Side-chain changes in a minibinder against bacterial HPPK

The target was bacterial 2-amino-4-hydroxy-6-hydroxymethyldihydropteridine pyrophosphokinase (HPPK), an enzyme of folate synthesis: MKHEKVIAAVAIGSNLSQPYYNLLTAENHLLALRESTNFRFSPIYKTAPIDSTGAPDYLNAVVVFETSLTPVVLLTELLSIETLNGRKRSFVNAPRTLDLDLLLYGDKIISTENLIVPHPRFHKRFFVLTPLNDLLPETQHPLLKASINELEQRLQTLYEKEKYISHFDQTFRSVSTNIH

The starting design was a minibinder of 69 residues: PLSEAAIARLVARYGRWDRYGGPDLGNVPADFSEEVFRRRLAEARTPEEIWEVMDQWYDYLLQKRREQR

Predicted complex (target, then binder):
Amino acid sequence: MKHEKVIAAVAIGSNLSQPYYNLLTAENHLLALRESTNFRFSPIYKTAPIDSTGAPDYLNAVVVFETSLTPVVLLTELLSIETLNGRKRSFVNAPRTLDLDLLLYGDKIISTENLIVPHPRFHKRFFVLTPLNDLLPETQHPLLKASINELEQRLQTLYEKEKYISHFDQTFRSVSTNIH
Amino acid sequence: PLSEAAIARLVARYGRWDRYGGPDLGNVPADFSEEVFRRRLAEARTPEEIWEVMDQWYDYLLQKRREQR
Repeated sequence: MKHEKVIAAVAIGSNLSQPYYNLLTAENHLLALRESTNFRFSPIYKTAPIDSTGAPDYLNAVVVFETSLTPVVLLTELLSIETLNGRKRSFVNAPRTLDLDLLLYGDKIISTENLIVPHPRFHKRFFVLTPLNDLLPETQHPLLKASINELEQRLQTLYEKEKYISHFDQTFRSVSTNIH
Repeated sequence: PLSEAAIARLVARYGRWDRYGGPDLGNVPADFSEEVFRRRLAEARTPEEIWEVMDQWYDYLLQKRREQR
């Protein structure tokens, strides 16, 4: 039986315990996902906290890839990668070292007891929309019926993007190997 | 309809994006509350309805957090 591949998009974030190295570790694990190919990583962005709590900046990015993993299996793999990076669930509101969030799974609309796709928040956050727009500007949101680029433009009518995110100076290793 | 345990898992999974990186100017209805959220989520029958209820819930949580500051 053949399983069709879809394009999945995953948000990557870290703000603790050397965030750039956490992103590089996540890159290694994501590239090793079974039944998945054609990985593209976005630029890395710095994201400031909304309030003045003194919380550290996040590093955020998006990866897109083709996969034949089912949505539930893909979610399980992403949670496993977070756990390998030292995530614990015994501490409410504990800062995490790595966040991996499934944003899109082809054009599917999924709502199970454990998973909601498209991610219900990404159209309201520059730290996902900007890197996702770098990779999939013309992809339509299956519920909002607007492209990723249009969604970012809408958010920019309300807010000045530069107050919330900026480019980070370093890239994923797979991106930097394209010199020749 | 979704169970209470399922609602709790979804809230835990998807309620964490509140402090970073953007506006939260959702249109939360004046009568929206945790009770209304739970009722609407339990009554939802399609993925689209669940998605819409969760989107409103996250805007509600962020509004409540800002009011507490």

The site on the target included a largely nonpolar stretch around I116, P118 and P120, a cleft lined by Y58, D99, D101 and F127, and a basic loop carrying R121, K124 and R125. The binder met it with helix 1, the following loop and helix 3.

All structures and all shifts in binding were computed, and none was confirmed by measurement. Each variant was made from, and compared with, the best design so far, called the template.

The pair W17F and Y20R was evaluated for its effect on binding, and the prediction was neutral. Binder W17 had hydrogen-bonded to target D101 and nestled among L103, F122 and F127, whereas phenylalanine only grazed target R121. Binder R20 kept contact with target Y58 but lacked the tyrosine's hydrogen bonds. The contacts did not explain why these losses cost so little. The starting design remained the template.

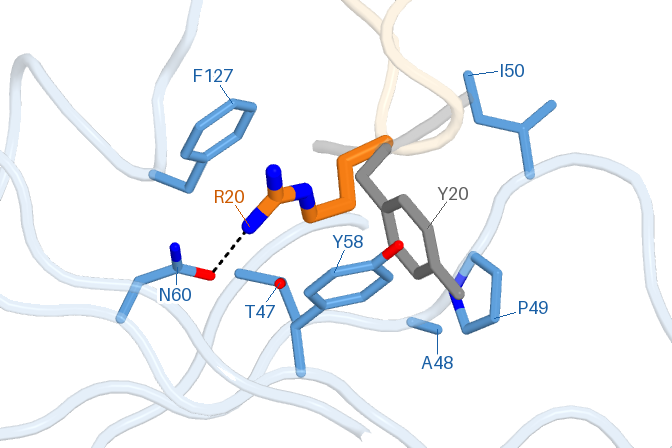
Y20R is shown with the old side chain in gray, the new one in orange, and target residues including P49, Y58 and F127 in blue. These views use one predicted model apiece and draw its polar contacts as dashes; only those that persist from model to model count as bonds in the text.

The binder bearing R16Y was predicted to engage the target about as tightly as the template did. In helix 1, arginine had formed salt bridges with target E82 and D101 while lying near the positive R96. Tyrosine rested against target D99 and hydrogen-bonded to D101, so relief from repulsion may have offset the lost bridges. The change was not kept.

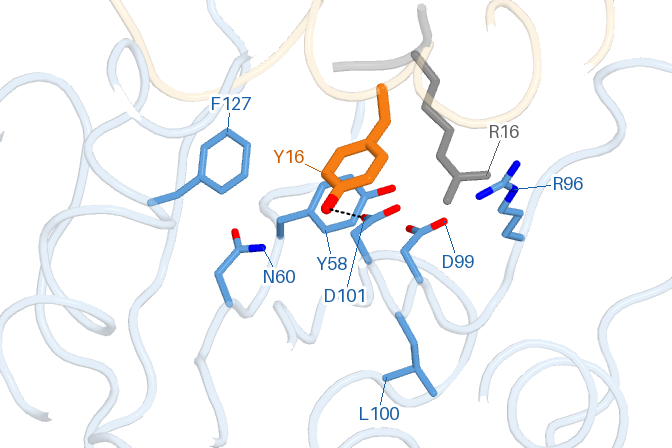
R16Y is shown near target R96, D99 and D101.

The computed verdict on L25F with I50V was improved binding. In the binder's loop, L25 had leaned on target Y159, and the larger F25 lay against K124 and L155 instead. In helix 3, V50 retained target S111 and added I116. Better nonpolar fit at either position could have been responsible. Both changes entered the template.

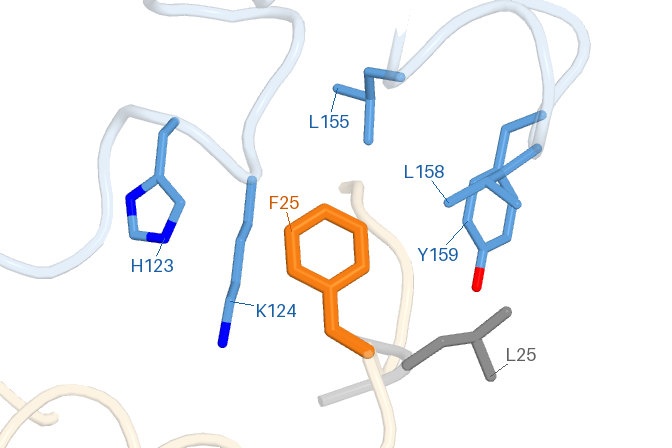
L25F is shown with target K124, L155 and Y159.

L10F and Y14T were evaluated together, and the prediction was strongly unfavorable. On helix 1, L10 had covered target E113, N114 and I116, while Y14 had lain against H119 and P120 and hydrogen-bonded to the I116 backbone. The variant could not be placed reliably, so its contacts were unknown, and it was set aside.

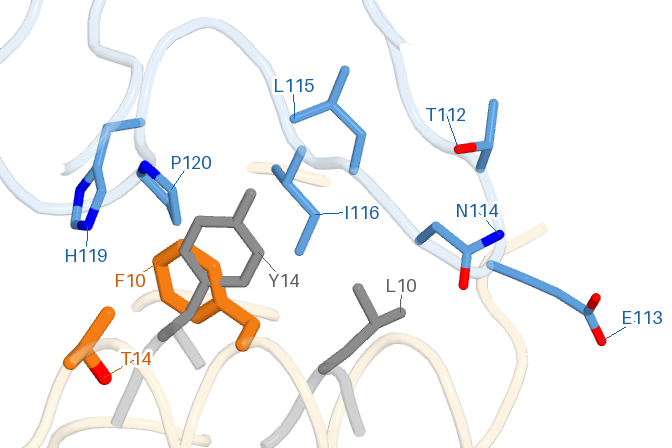
L10F and Y14T are shown with target E113, N114, I116 and P120.

The binder bearing L10R alone was predicted to hold the target far less tightly than the template did. Again no trustworthy pose emerged. Although target E113 offered an opposite charge nearby, arginine was probably a poor substitute for a compact nonpolar side chain beside target I116. Leucine stayed.

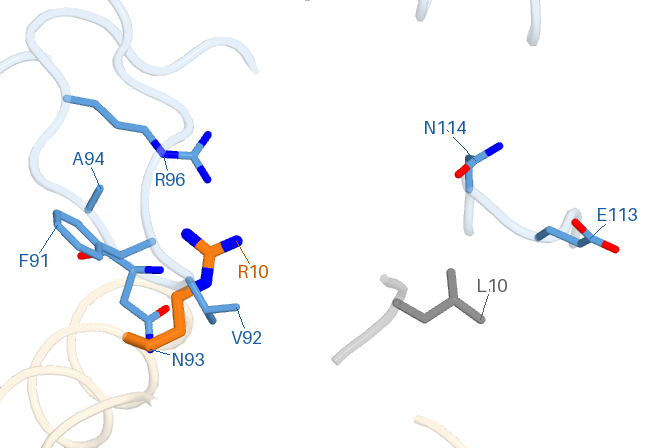
L10R is overlaid on the template's pose, with target R96, E113 and N114.

The modelled verdict on W17F with Y20R, now made in the updated template, was essentially unchanged binding. Binder F17 gave up the tryptophan's place in the cleft and touched target I50. Binder R20 lost the tyrosine's hydrogen bonds but formed salt bridges with target D99 and D101. These might have compensated, though the same pair had been neutral earlier without them. Neither change was kept.

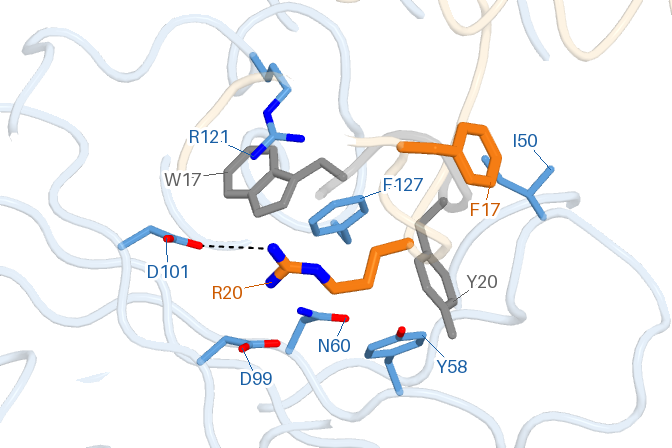
Y20R and W17F are shown with target I50, Y58, D99 and D101.

E48W with Y58K, both in helix 3, was evaluated, and the computed call was neutral. Binder E48 had touched target I109 and L143; in a shifted pose, tryptophan spread across I116, P118, P120 and L143. Binder K58 lost the tyrosine's packing against target R121 and brought a positive charge near R125. A nonpolar gain may have cancelled an electrostatic penalty, and the template stood.

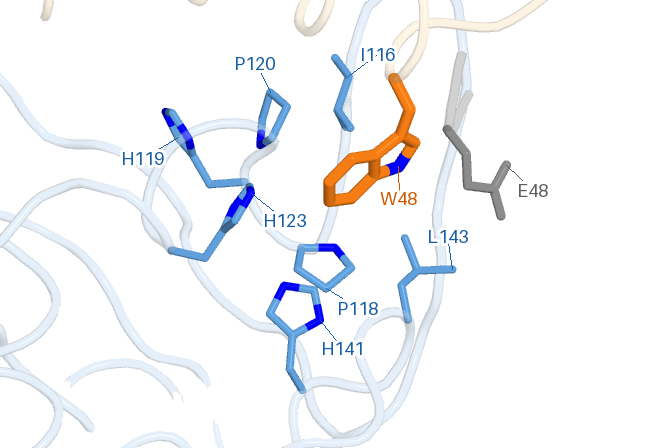
E48W is shown near target I116, P118, P120 and L143, with the template overlaid on the new pose.

The binder bearing L10A and R16F was expected to engage the target much more weakly than the template did. No dependable pose was obtained. Alanine removed most of the side chain that had met target I116, and phenylalanine could not reproduce the arginine's salt bridges to target E82, D99 and D101. The earlier single changes pointed toward position 10, but this variant did not separate the two. It was dropped.

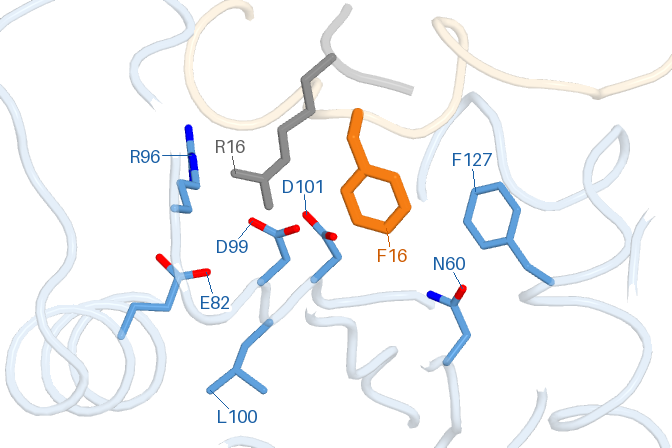
R16F is overlaid on the template's pose, with target E82, R96, D99 and D101.

The predicted verdict on F25D was little change in binding. The binder's phenylalanine had lain against target K124 and L155, whereas aspartate formed salt bridges with R121 and K124. This basic edge of the site seemed to accept either a ring or a complementary charge. F25 stayed in the template.

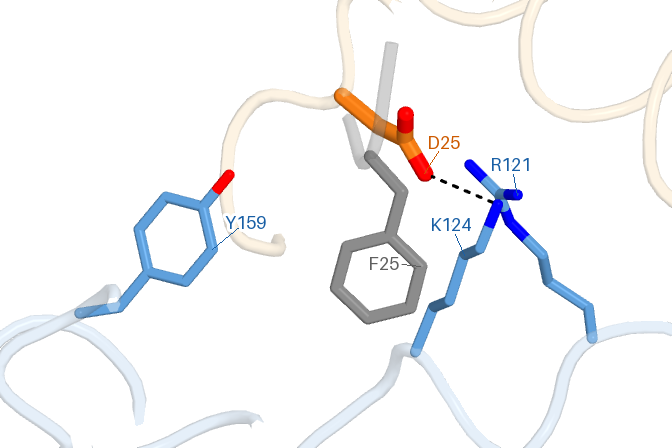
F25D is shown near target R121, K124 and Y159, with the template overlaid on the new pose.

D24P and Y58F were evaluated together, and the prediction was strongly favorable. In the binder's loop, proline preserved the backbone hydrogen bond to target Y159 and may have stiffened the chain in a suitable shape. In helix 3, Y58 had rested on target R121, and phenylalanine also reached I116 and P120, nonpolar neighbors that plausibly suited a ring without a hydroxyl. Neither change was tried alone, and both were carried forward.

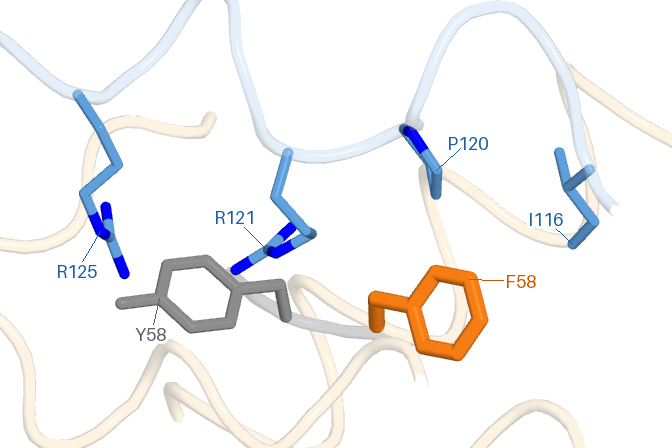
The binder's Y58F is shown with target I116, P120 and R121.

The binder bearing L62A was predicted to engage the target more tightly than the template did. This helix 3 leucine had only brushed target R121 and R125, and alanine just brushed R121. Elsewhere, binder F25 gained contact with target R121, and binder D55 with target P120. Removing bulk may have let these residues settle, since the contacts of position 62 itself explained little. A62 joined the template.

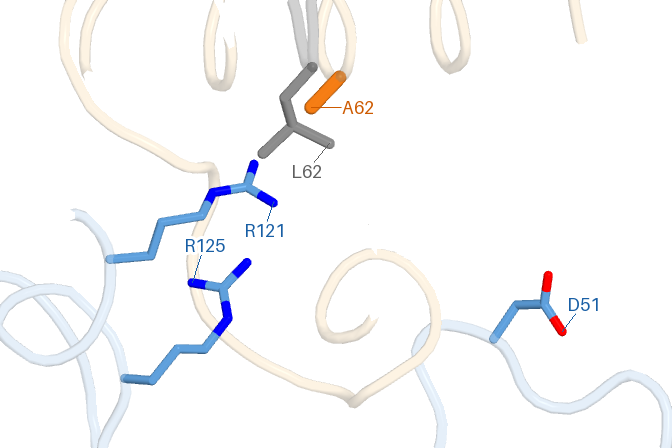
L62A is shown with target D51, R121 and R125.

The computed verdict on W51Y was reduced binding. From helix 3, tryptophan had spanned target I116, P120, H123, H141 and L143 and hydrogen-bonded to the P118 backbone. Tyrosine made hydrogen bonds to both histidines but lost I116 and the bond to P118. The broader indole ring apparently fitted this surface better, and W51 was retained.

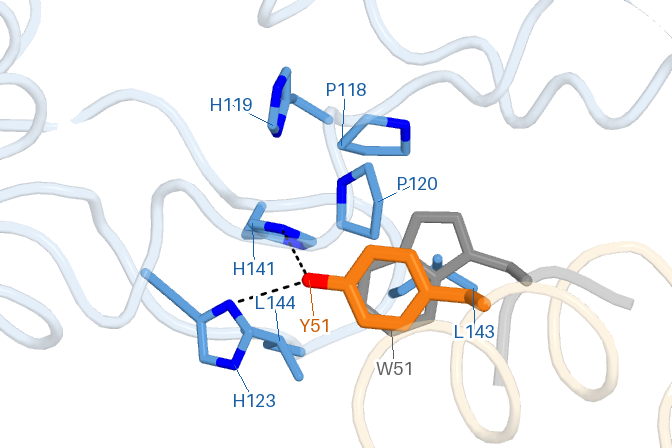
W51Y is shown among target P118, P120, H123 and H141.

The pair D18N and D59N was evaluated, and the predicted effect was unfavorable. Binder D18 in helix 1 had formed a salt bridge with target R121, and binder D59 in helix 3 with target R121 and K124. The asparagines made only hydrogen bonds, to R121 and K124 respectively. Because shape hardly changed, lost charge was the likely cause, though each position's share was unknown. Both aspartates stayed.

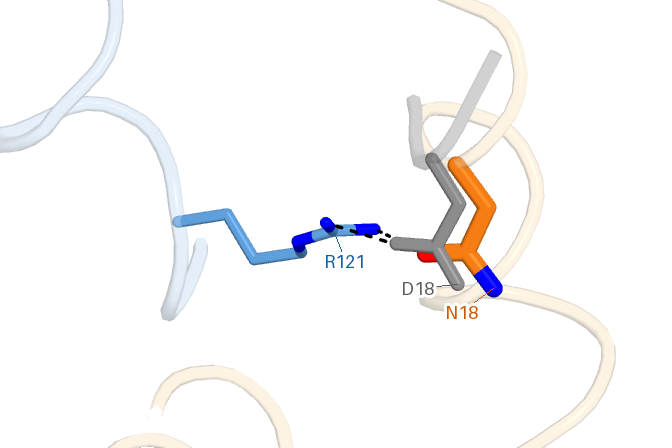
D18N is shown beside target R121.

The binder bearing Y14S was modelled as binding far less tightly than the template. The tyrosine had lain against target I116, H119 and P120 and hydrogen-bonded to the I116 backbone. Serine, presumably too short to reach, made no lasting contact, and binder R9 and L10 also lost their hold on target E113. The change was discarded.

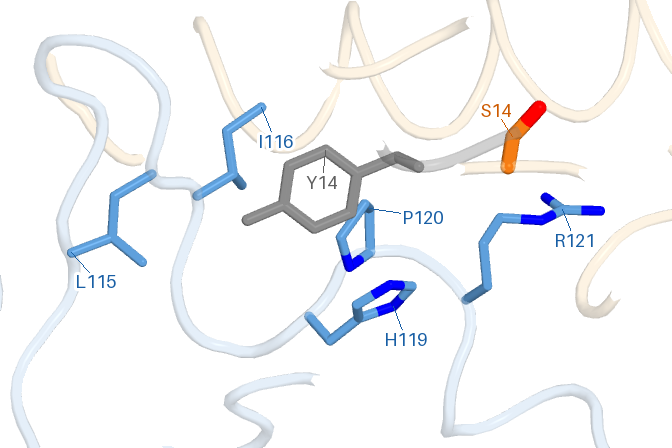
Y14S is shown with target I116, H119 and P120.

The predicted verdict on G15Y was weaker binding. This helix 1 glycine had scarcely met target R121, and tyrosine found no stable partner on the target. Its binder neighbors Y14 and R16 lost hydrogen bonds to target R121 and L100 respectively, suggesting that the added bulk disturbed the seating of the helix. Glycine was kept.

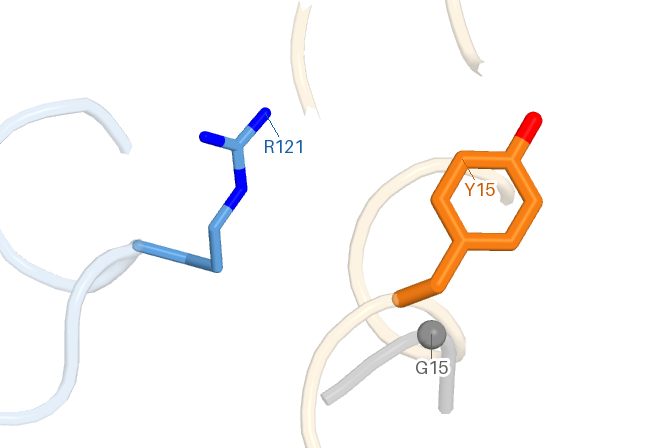
G15Y is shown beside target R121.

E52S was evaluated, and the computed call was neutral. The helix 3 glutamate had only skimmed target L143, and serine made no persistent contact, as befitted a position at the rim of the interface. The template was left as it was.

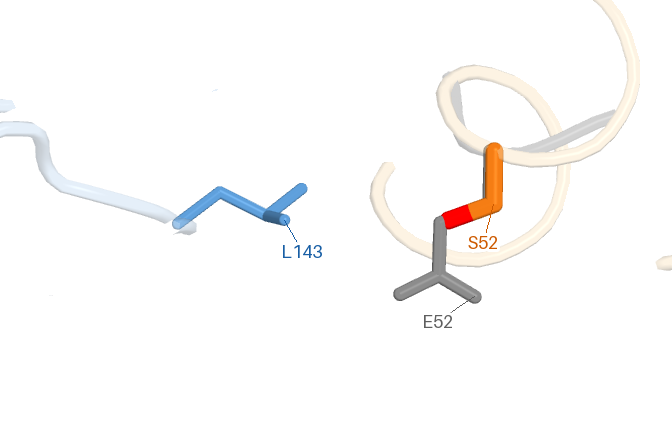
E52S is shown beside target L143.

The best design overall carried D24P, L25F, I50V, Y58F and L62A, and was predicted to bind far better than the starting design: PLSEAAIARLVARYGRWDRYGGPPFGNVPADFSEEVFRRRLAEARTPEEVWEVMDQWFDYLAQKRREQR

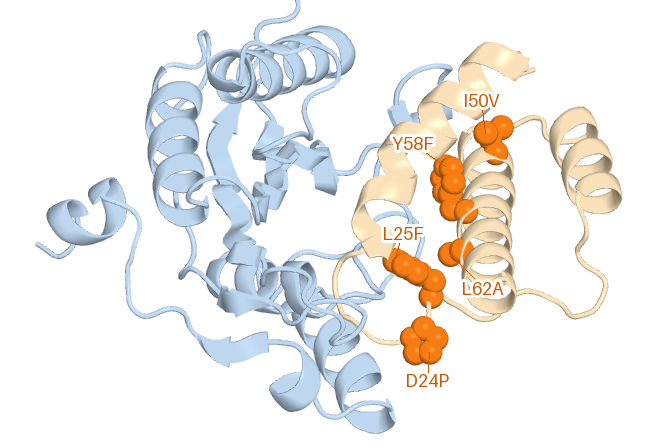
The whole final complex is shown with the target in pale blue, the binder in pale orange, and the side chains that differ from the start as orange spheres.

Taken together, the predictions favored a binder that covered the target's I116 to P120 stretch with well-fitted nonpolar and aromatic side chains: leucine at binder position 10, tyrosine at 14 and tryptophan at 51, the latter two also hydrogen-bonding to the target backbone. They favored keeping the acidic pair at binder positions 18 and 59, opposite target R121 and K124. In the binder, P24 with F58 and F25 with V50 were preferred as pairs, and the small A62 on its own.

Binder positions 16, 17, 20, 25, 48 and 52 each tolerated a substitution, alone or in a pair, so extensive contacts did not always mark an essential residue. What the predictions argued against was a charged arginine at binder position 10, a short side chain at 14, bulk at 15, a smaller ring at 51, and neutralizing the aspartates that faced the target's basic loop.